Client: Which surface of L-rhamnose mutarotase does this nanobody cover?

The target is: MKRVAQVIRVRPEKLDEYRELHRNVPQPVLDTLRRCHIANYSIHLLGDRLFSYFEYHGDDLAADLARMAADEHTREWWERTDPCQQPVEEAAPGDWWTPMEQVFLME

The starting nanobody is: EVQLVESGGGLVQPGRSLTLSCAASGFTISNSVMGWYRQAPGKQRELVAAIFDEEISYADSVKGRFTISRDNAKNSIYLQMNSLRPEDTALYYCAAAPSTALGFQYWGQGTQVTVSS

Backbone model:
Amino acid sequence: MKRVAQVIRVRPEKLDEYRELHRNVPQPVLDTLRRCHIANYSIHLLGDRLFSYFEYHGDDLAADLARMAADEHTREWWERTDPCQQPVEEAAPGDWWTPMEQVFLME
Amino acid sequence: EVQLVESGGGLVQPGRSLTLSCAASGFTISNSVMGWYRQAPGKQRELVAAIFDEEISYADSVKGRFTISRDNAKNSIYLQMNSLRPEDTALYYCAAAPSTALGFQYWGQGTQVTVSS
């Protein structure tokens, strides 16, 4: 099982739209996340920063991420959410979400 | 602007080998899920091989014959296809997910591989 935490910024003029979009995430998008063994997925907002956390319970992360990326409903969803977001300044060139270092874990 | 450009496709005889290349620009592939997909006429697009960090996955139909590799210095991935069969005939696409937090998905235009006598 892998724990993933990441950060991105929300564009201030798109914040209300971002919140509204996430009130009713399409079921096919949620189904794809579950099929790819992603659980406990949450997105948290502070200021203009969005912090995501999820757990991966699968056996083949590369295949599951590739399968998710090929899903048409998921791609259509990203077309709506991505314009609301922008990388943090710390992001590597071309990265969208920025990985965060885990500095503590209590299971 | 993110771009994925495939090359190396062509017409080959059964049993022969071919190497596909995919050059990425506009992002760094080392933190991305990279994959090769193929689509034969009348069939759904299918995953052939994927690489993320040091993890590699292959479709059962190509295991032992195809090898995906990555060259971070050239920002490129490759697909070495050995022992080619007529059923490997397809349009081959390079694809990328530059963020593991379910972000952007990019596709190349595809390169045709045709395996026939």

Consultant: It covers a largely nonpolar helical stretch of the target, from Leu61 to Ala70, while its CDR3 loop reaches target Gln6, Tyr41, Trp96 and Trp97. Numbering is sequential along each chain, with no antibody scheme. All structures and outcomes here are computed predictions, with nothing measured in a lab.

Client: Each step is compared with the current lead, initially the starting nanobody. Imagine a version differing only by p.Ser57Asn in CDR2. How does its affinity compare?

Consultant: Predicted affinity is lower, so serine stays. Binder Ser57 hydrogen-bonds to target Asp60 and rests against Ala63. The asparagine variant cannot be placed reliably on the target, which leaves the cause unclear.

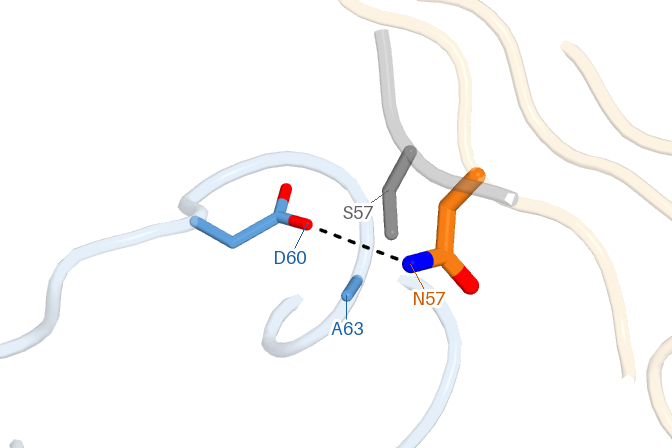
The change p.Ser57Asn is shown by target Asp60 and Ala63, with the old side chain gray, the new one orange and target residues blue. Only one of the repeated predictions is pictured each time, with dashes for its possible hydrogen bonds; the description keeps to bonds found in a majority of the models.

Client: Does p.Thr100Val in CDR3 reduce the binder's hold?

Consultant: No, the predicted hold is about the same, and threonine stays. Binder Thr100 hydrogen-bonds to target Gln6. Valine, similar in shape but lacking the hydroxyl, makes a backbone hydrogen bond with Gln6 and touches target Leu65, plausibly an even trade.

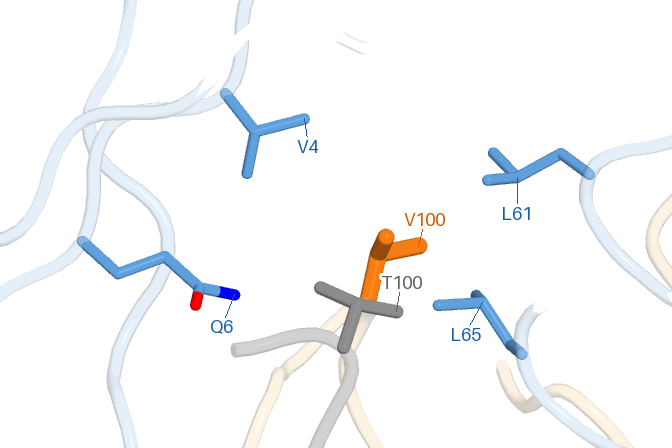
Here p.Thr100Val appears with target Val4, Gln6, Leu61 and Leu65.

Client: Does combining p.Phe52Leu in CDR2 with p.Ala101Ser and p.Gly103Glu in CDR3 help or hurt?

Consultant: It helps predicted binding greatly, and all three enter the current lead. The smaller Leu52 keeps target Ala62 but gives up Leu61, which binder Thr100 now touches. Where Ala101 lies against target Trp97, serine only grazes it, along with Gln6 and Leu65. Glu103 supplies a side chain to rest on target Trp78, which glycine hardly reaches, though it brings negative charge near target Asp82. That packing may contribute, but no single change can take the credit.

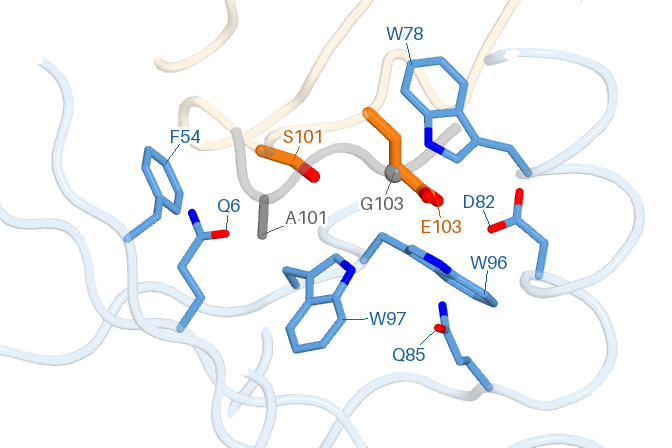
The changes p.Gly103Glu and p.Ala101Ser are drawn with target Gln6, Trp78, Asp82 and Trp97.

Client: Would p.Leu52Val, with p.Pro98Leu and p.Ser99Tyr in CDR3, be a step backward?

Consultant: Yes, predicted binding worsens sharply, and none is kept. In the current lead, Leu52 touches target Ala62, Pro98 sits against target Gly94, and Ser99 hydrogen-bonds to target Asp95 while touching target Pro99. The bulkier CDR3 residues may crowd that target loop, but the variant has no dependable modelled arrangement to confirm this.

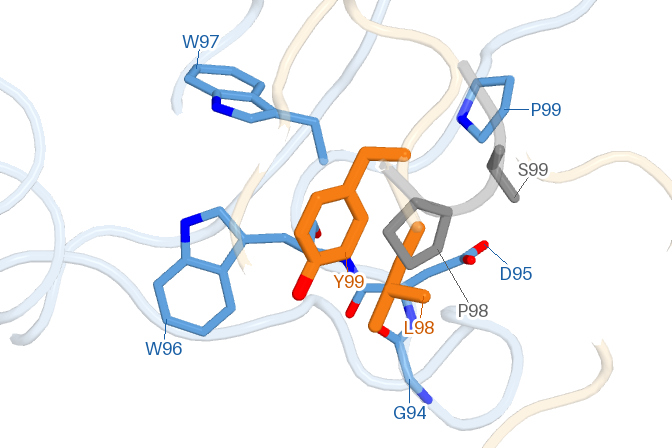
The changes p.Ser99Tyr and p.Pro98Leu are laid onto the earlier design's pose beside target Gly94, Asp95 and Pro99.

Client: Is complex formation favoured or disfavoured by p.Thr100Ile, p.Glu103Asp and p.Phe104Ile together in CDR3?

Consultant: Strongly disfavoured in the prediction, so the current lead stands. Ile100 keeps target Leu61 and adds Lys2, Leu65 and a backbone hydrogen bond with Gln6. Asp103 stays by target Trp78 and Asp82, adding hydrogen bonds to Gln85 and Trp97. However, Phe104 covers target Leu65, Ala66, Ala69 and Trp78, whereas isoleucine meets Trp96 instead. Losing the ring's broad packing may outweigh the additions, though the changes are not separated.

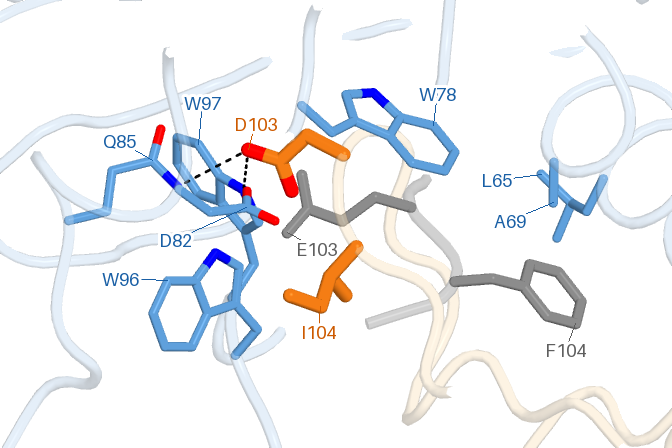
The changes p.Glu103Asp and p.Phe104Ile appear among target Leu65, Ala69, Trp78, Gln85, Trp96 and Trp97.

Client: Consider p.Ser99Arg. Does it raise, lower or preserve binding?

Consultant: It lowers predicted binding a great deal, so serine stays. Arginine replaces the hydrogen bond to target Asp95 with a salt bridge and still touches target Pro99, but binder Pro98 loses its contact with target Gly94. Accommodating the long side chain may disturb the fit between the loops, despite the matching charges.

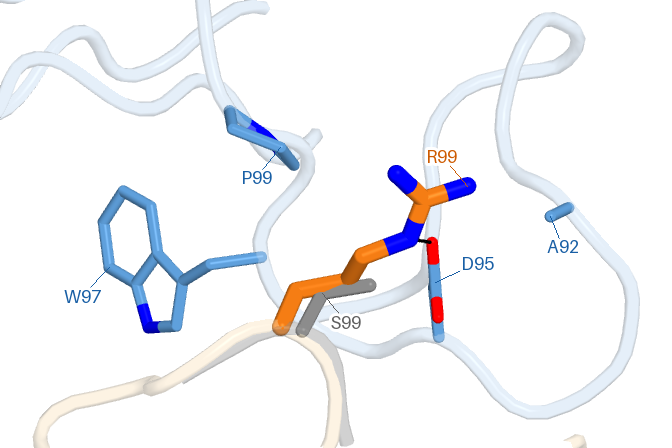
Here p.Ser99Arg is drawn with target Asp95, Trp97 and Pro99.

Client: Imagine the current lead with only p.Gln105Arg, in CDR3. How does its affinity compare?

Consultant: Predicted affinity is higher, and this becomes the current lead. Like glutamine, arginine lies against target Trp96, but it also forms a salt bridge with target Asp82. Its positive charge may additionally ease the repulsion between that aspartate and binder Glu103. The gain comes despite binder Thr100 leaving target Leu61.

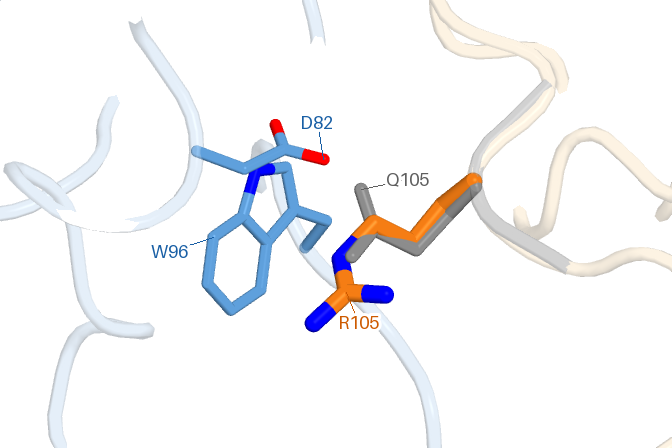
The change p.Gln105Arg is shown beside target Asp82 and Trp96.

Client: Does p.Arg105Asn reduce the hold on the target?

Consultant: Yes, the modelled hold is reduced, so arginine stays. Neutral, shorter asparagine keeps target Trp96 but loses the salt bridge to Asp82, while binder Thr100 regains target Leu61. This supports the inference that the charge pair is useful.

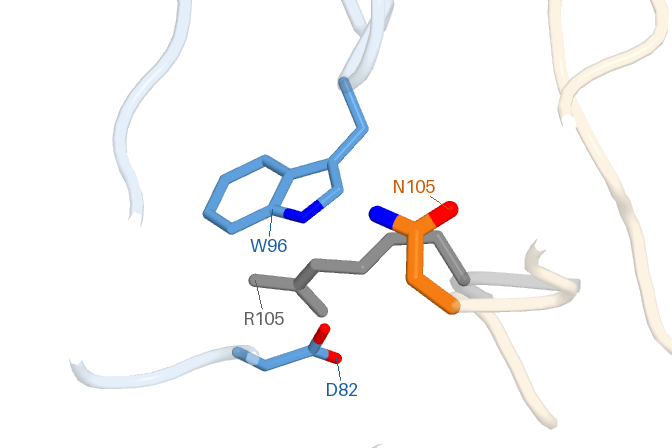
The change p.Arg105Asn is shown beside target Asp82 and Trp96.

Client: Does p.Ser101Gln help or hurt?

Consultant: It hurts predicted binding badly and is dropped. Serine only brushes target Gln6, Leu65 and Trp97, whereas glutamine hydrogen-bonds to the Trp97 backbone, and binder Thr100 picks up target Leu61. These contacts do not explain the loss; perhaps a longer side chain is awkward to accommodate here.

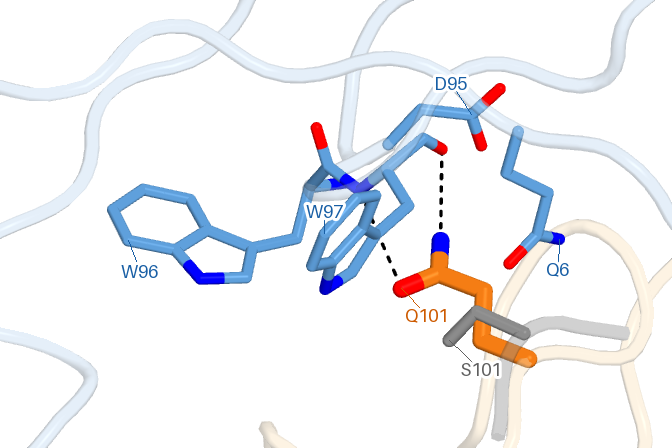
Here p.Ser101Gln appears with target Gln6, Asp95, Trp96 and Trp97.

Client: Would p.Val33Leu in CDR1 be a step backward?

Consultant: No, in the prediction it is more like standing still, and valine stays. Both residues touch target Ala62, and leucine also reaches Leu65. The extra nonpolar contact brings no evident benefit.

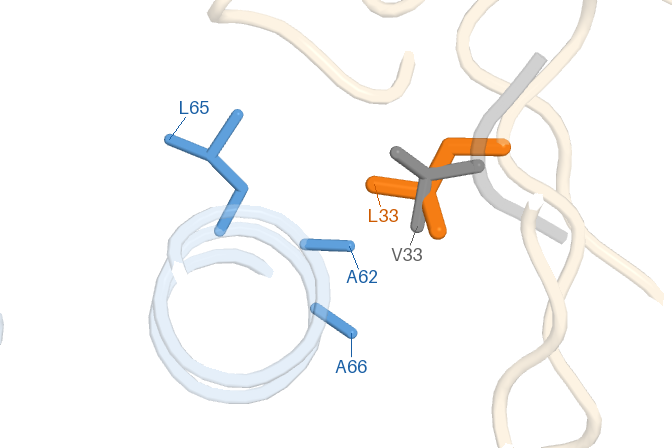
The change p.Val33Leu is drawn with target Ala62, Leu65 and Ala66.

Client: Do p.Ser101Phe, p.Leu102Met and p.Glu103Trp, all in CDR3, favour or disfavour complex formation?

Consultant: They are predicted to disfavour it strongly, and none is kept. Phe101 trades serine's light contacts for target Lys2 and Leu61. Leu102 nestles among target Tyr41, Phe54, Leu65 and Met68, and methionine loses Leu65 from that hydrophobic cluster. Trp103 keeps target Trp78, adds Trp97 and removes the like charge near Asp82. Meanwhile, binder Val33 and Leu52 leave target Ala62, and binder Trp107 leaves target Arg75, suggesting that the combined bulk shifts the nanobody.

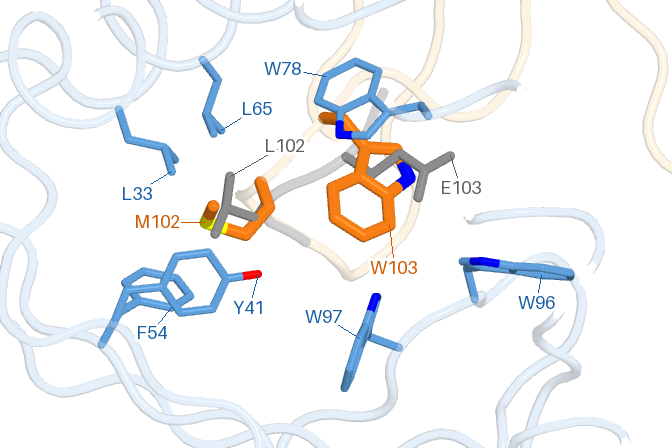
The changes p.Leu102Met and p.Glu103Trp appear among target Tyr41, Phe54, Leu65, Trp78 and Trp97.

Client: Consider p.Ser30Glu in CDR1, with p.Val33Leu and p.Phe104Ile. Do they raise, lower or preserve binding?

Consultant: They lower computed binding, so the current lead stands. Binder position 30 has no lasting contact either way, and Leu33 again adds target Leu65. Phe104 spans target Leu65, Ala66 and Ala69, but isoleucine retains only Ala69. Since p.Val33Leu alone is about neutral, the missing ring is the likeliest cause, although the glutamate cannot be excluded.

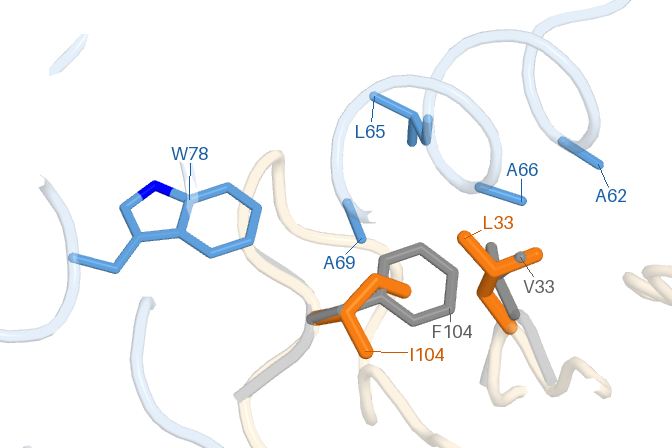
The changes p.Phe104Ile and p.Val33Leu are drawn with target Ala62, Leu65, Ala66 and Ala69.

Client: Imagine a version differing only by p.Tyr106Ser, at the end of CDR3. How does its affinity compare?

Consultant: Expected affinity is far lower, so tyrosine stays. Tyr106 lies against target Gly94 and hydrogen-bonds to its backbone, which glycine leaves accessible by having no side chain. Serine seems too short to do either and makes no persistent contact. Binder Val2 now touches Gly94, without making up the loss.

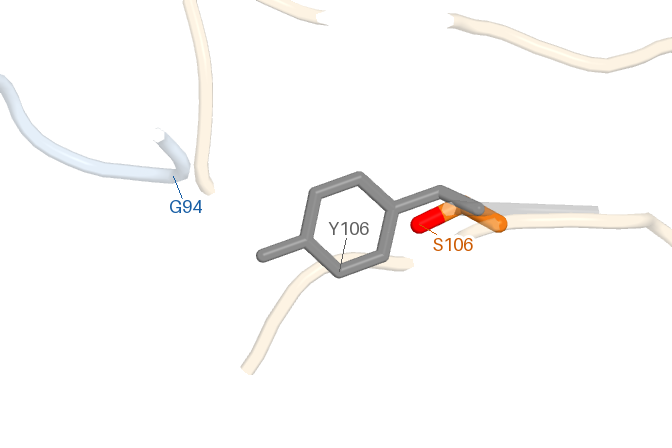
The change p.Tyr106Ser is shown beside target Gly94.

Client: Does p.Pro98Asn reduce the binder's hold?

Consultant: Yes, the predicted hold is greatly reduced, and proline stays. Asparagine exchanges proline's contact with target Gly94 for packing and a hydrogen bond with Asp95. Proline's ring restricts the backbone, so it may keep CDR3 in a shape that matters more than the added bond.

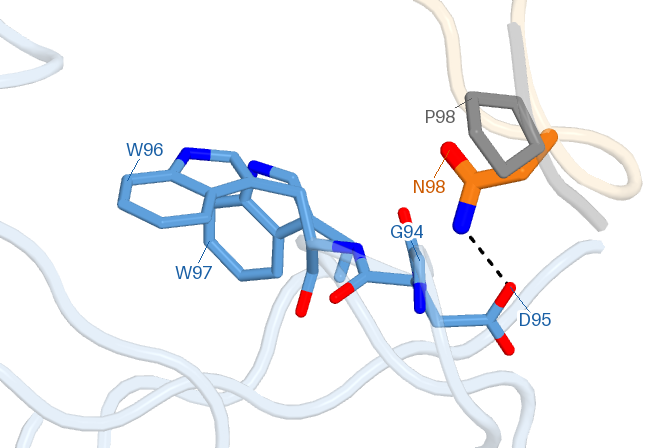
Here p.Pro98Asn appears with target Gly94, Asp95, Trp96 and Trp97.

Client: Does combining p.Gly26Ser in CDR1, p.Ala50Val in CDR2 and p.Pro98Ser help or hurt?

Consultant: It hurts modelled binding severely, and none is kept. Ser26 loses glycine's backbone-to-backbone hydrogen bond with target Gly94, and position 98 again moves from target Gly94 to Asp95. Val50 presses on target Ala62 and Ala66, which alanine only skims, but binder Val33 and Leu52 shift off Ala62. Losing proline is costly in the previous step and probably contributes here, though the other changes may too.

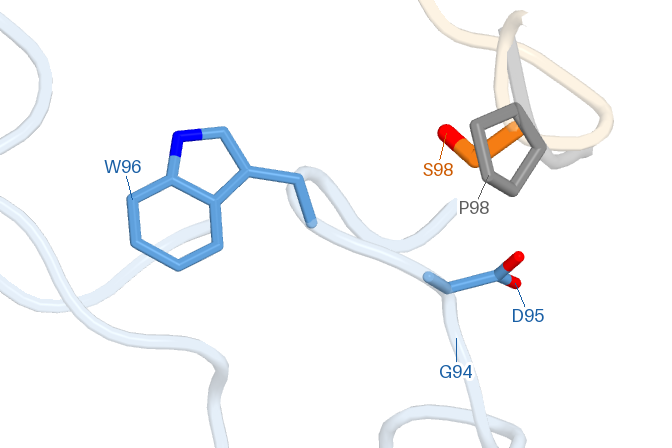
The change p.Pro98Ser is drawn with target Gly94, Asp95 and Trp96.

Client: Would p.Glu55Gly in CDR2, with p.Phe104Tyr and p.Arg105Lys, be a step backward?

Consultant: Yes, predicted binding worsens, so the current lead stands. Gly55 removes a negative charge near target Asp60 and just grazes Ala62. Tyr104 keeps target Leu65, Ala66 and Ala69, while Lys105 keeps both the salt bridge to target Asp82 and the contact with Trp96. The contacts neither explain the loss nor single out a change.

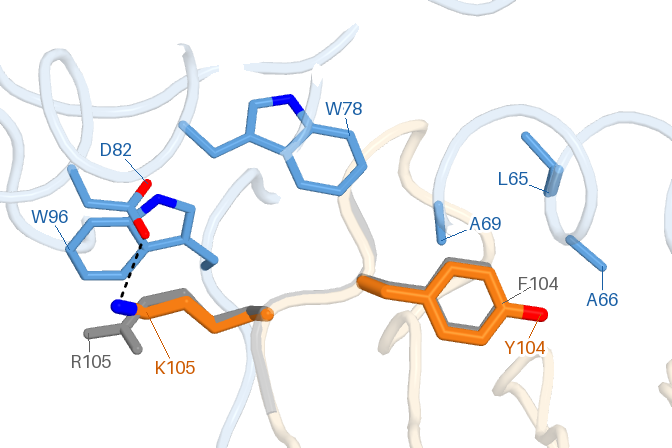
The changes p.Phe104Tyr and p.Arg105Lys appear among target Leu65, Ala66, Ala69, Asp82 and Trp96.

Client: Which design is best overall?

Consultant: The one carrying p.Phe52Leu, p.Ala101Ser, p.Gly103Glu and p.Gln105Arg. It is predicted to bind far better than the start, with a confidently modelled interface.

Its sequence is: EVQLVESGGGLVQPGRSLTLSCAASGFTISNSVMGWYRQAPGKQRELVAAILDEEISYADSVKGRFTISRDNAKNSIYLQMNSLRPEDTALYYCAAAPSTSLEFRYWGQGTQVTVSS

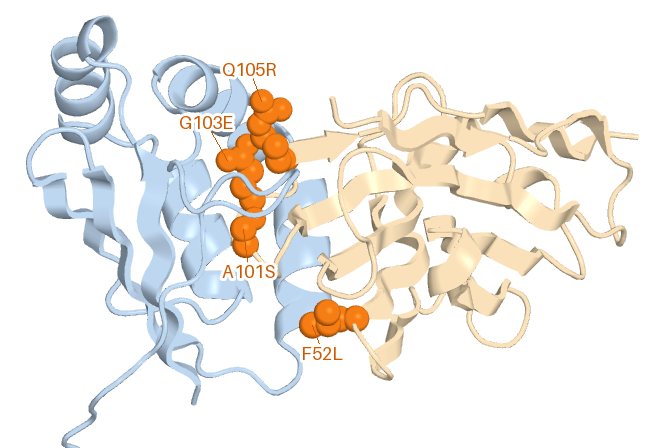
The whole final complex shows the target in pale blue and the binder in pale orange, with side chains that differ from the start as orange spheres.

Client: What does this target want from a binder?

Consultant: The predictions favour nonpolar packing on and beside the target's helical stretch: binder Leu102 among target Tyr41, Phe54, Leu65 and Met68, and binder Phe104 across target Leu65, Ala66 and Ala69. Binder Glu103 adds packing on target Trp78. Evidence for these three comes only from combined changes. The binder's framework residues Tyr37, Leu47 and Trp107 also cover the helix but are never varied.

Single changes give firmer support to binder Arg105 pairing with target Asp82, to rigid Pro98 and aromatic, hydrogen-bonding Tyr106 against target Gly94, and to small residues such as serine at binder positions 99 and 101. Conservative swaps at binder positions 33 and 100 appear tolerated.

The predictions argue against enlarging binder positions 99 and 101, removing the rings at 98, 104 or 106, and giving up the positive charge at 105. They favour preserving the fit of CDR3 over adding a hydrogen bond or salt bridge at its expense.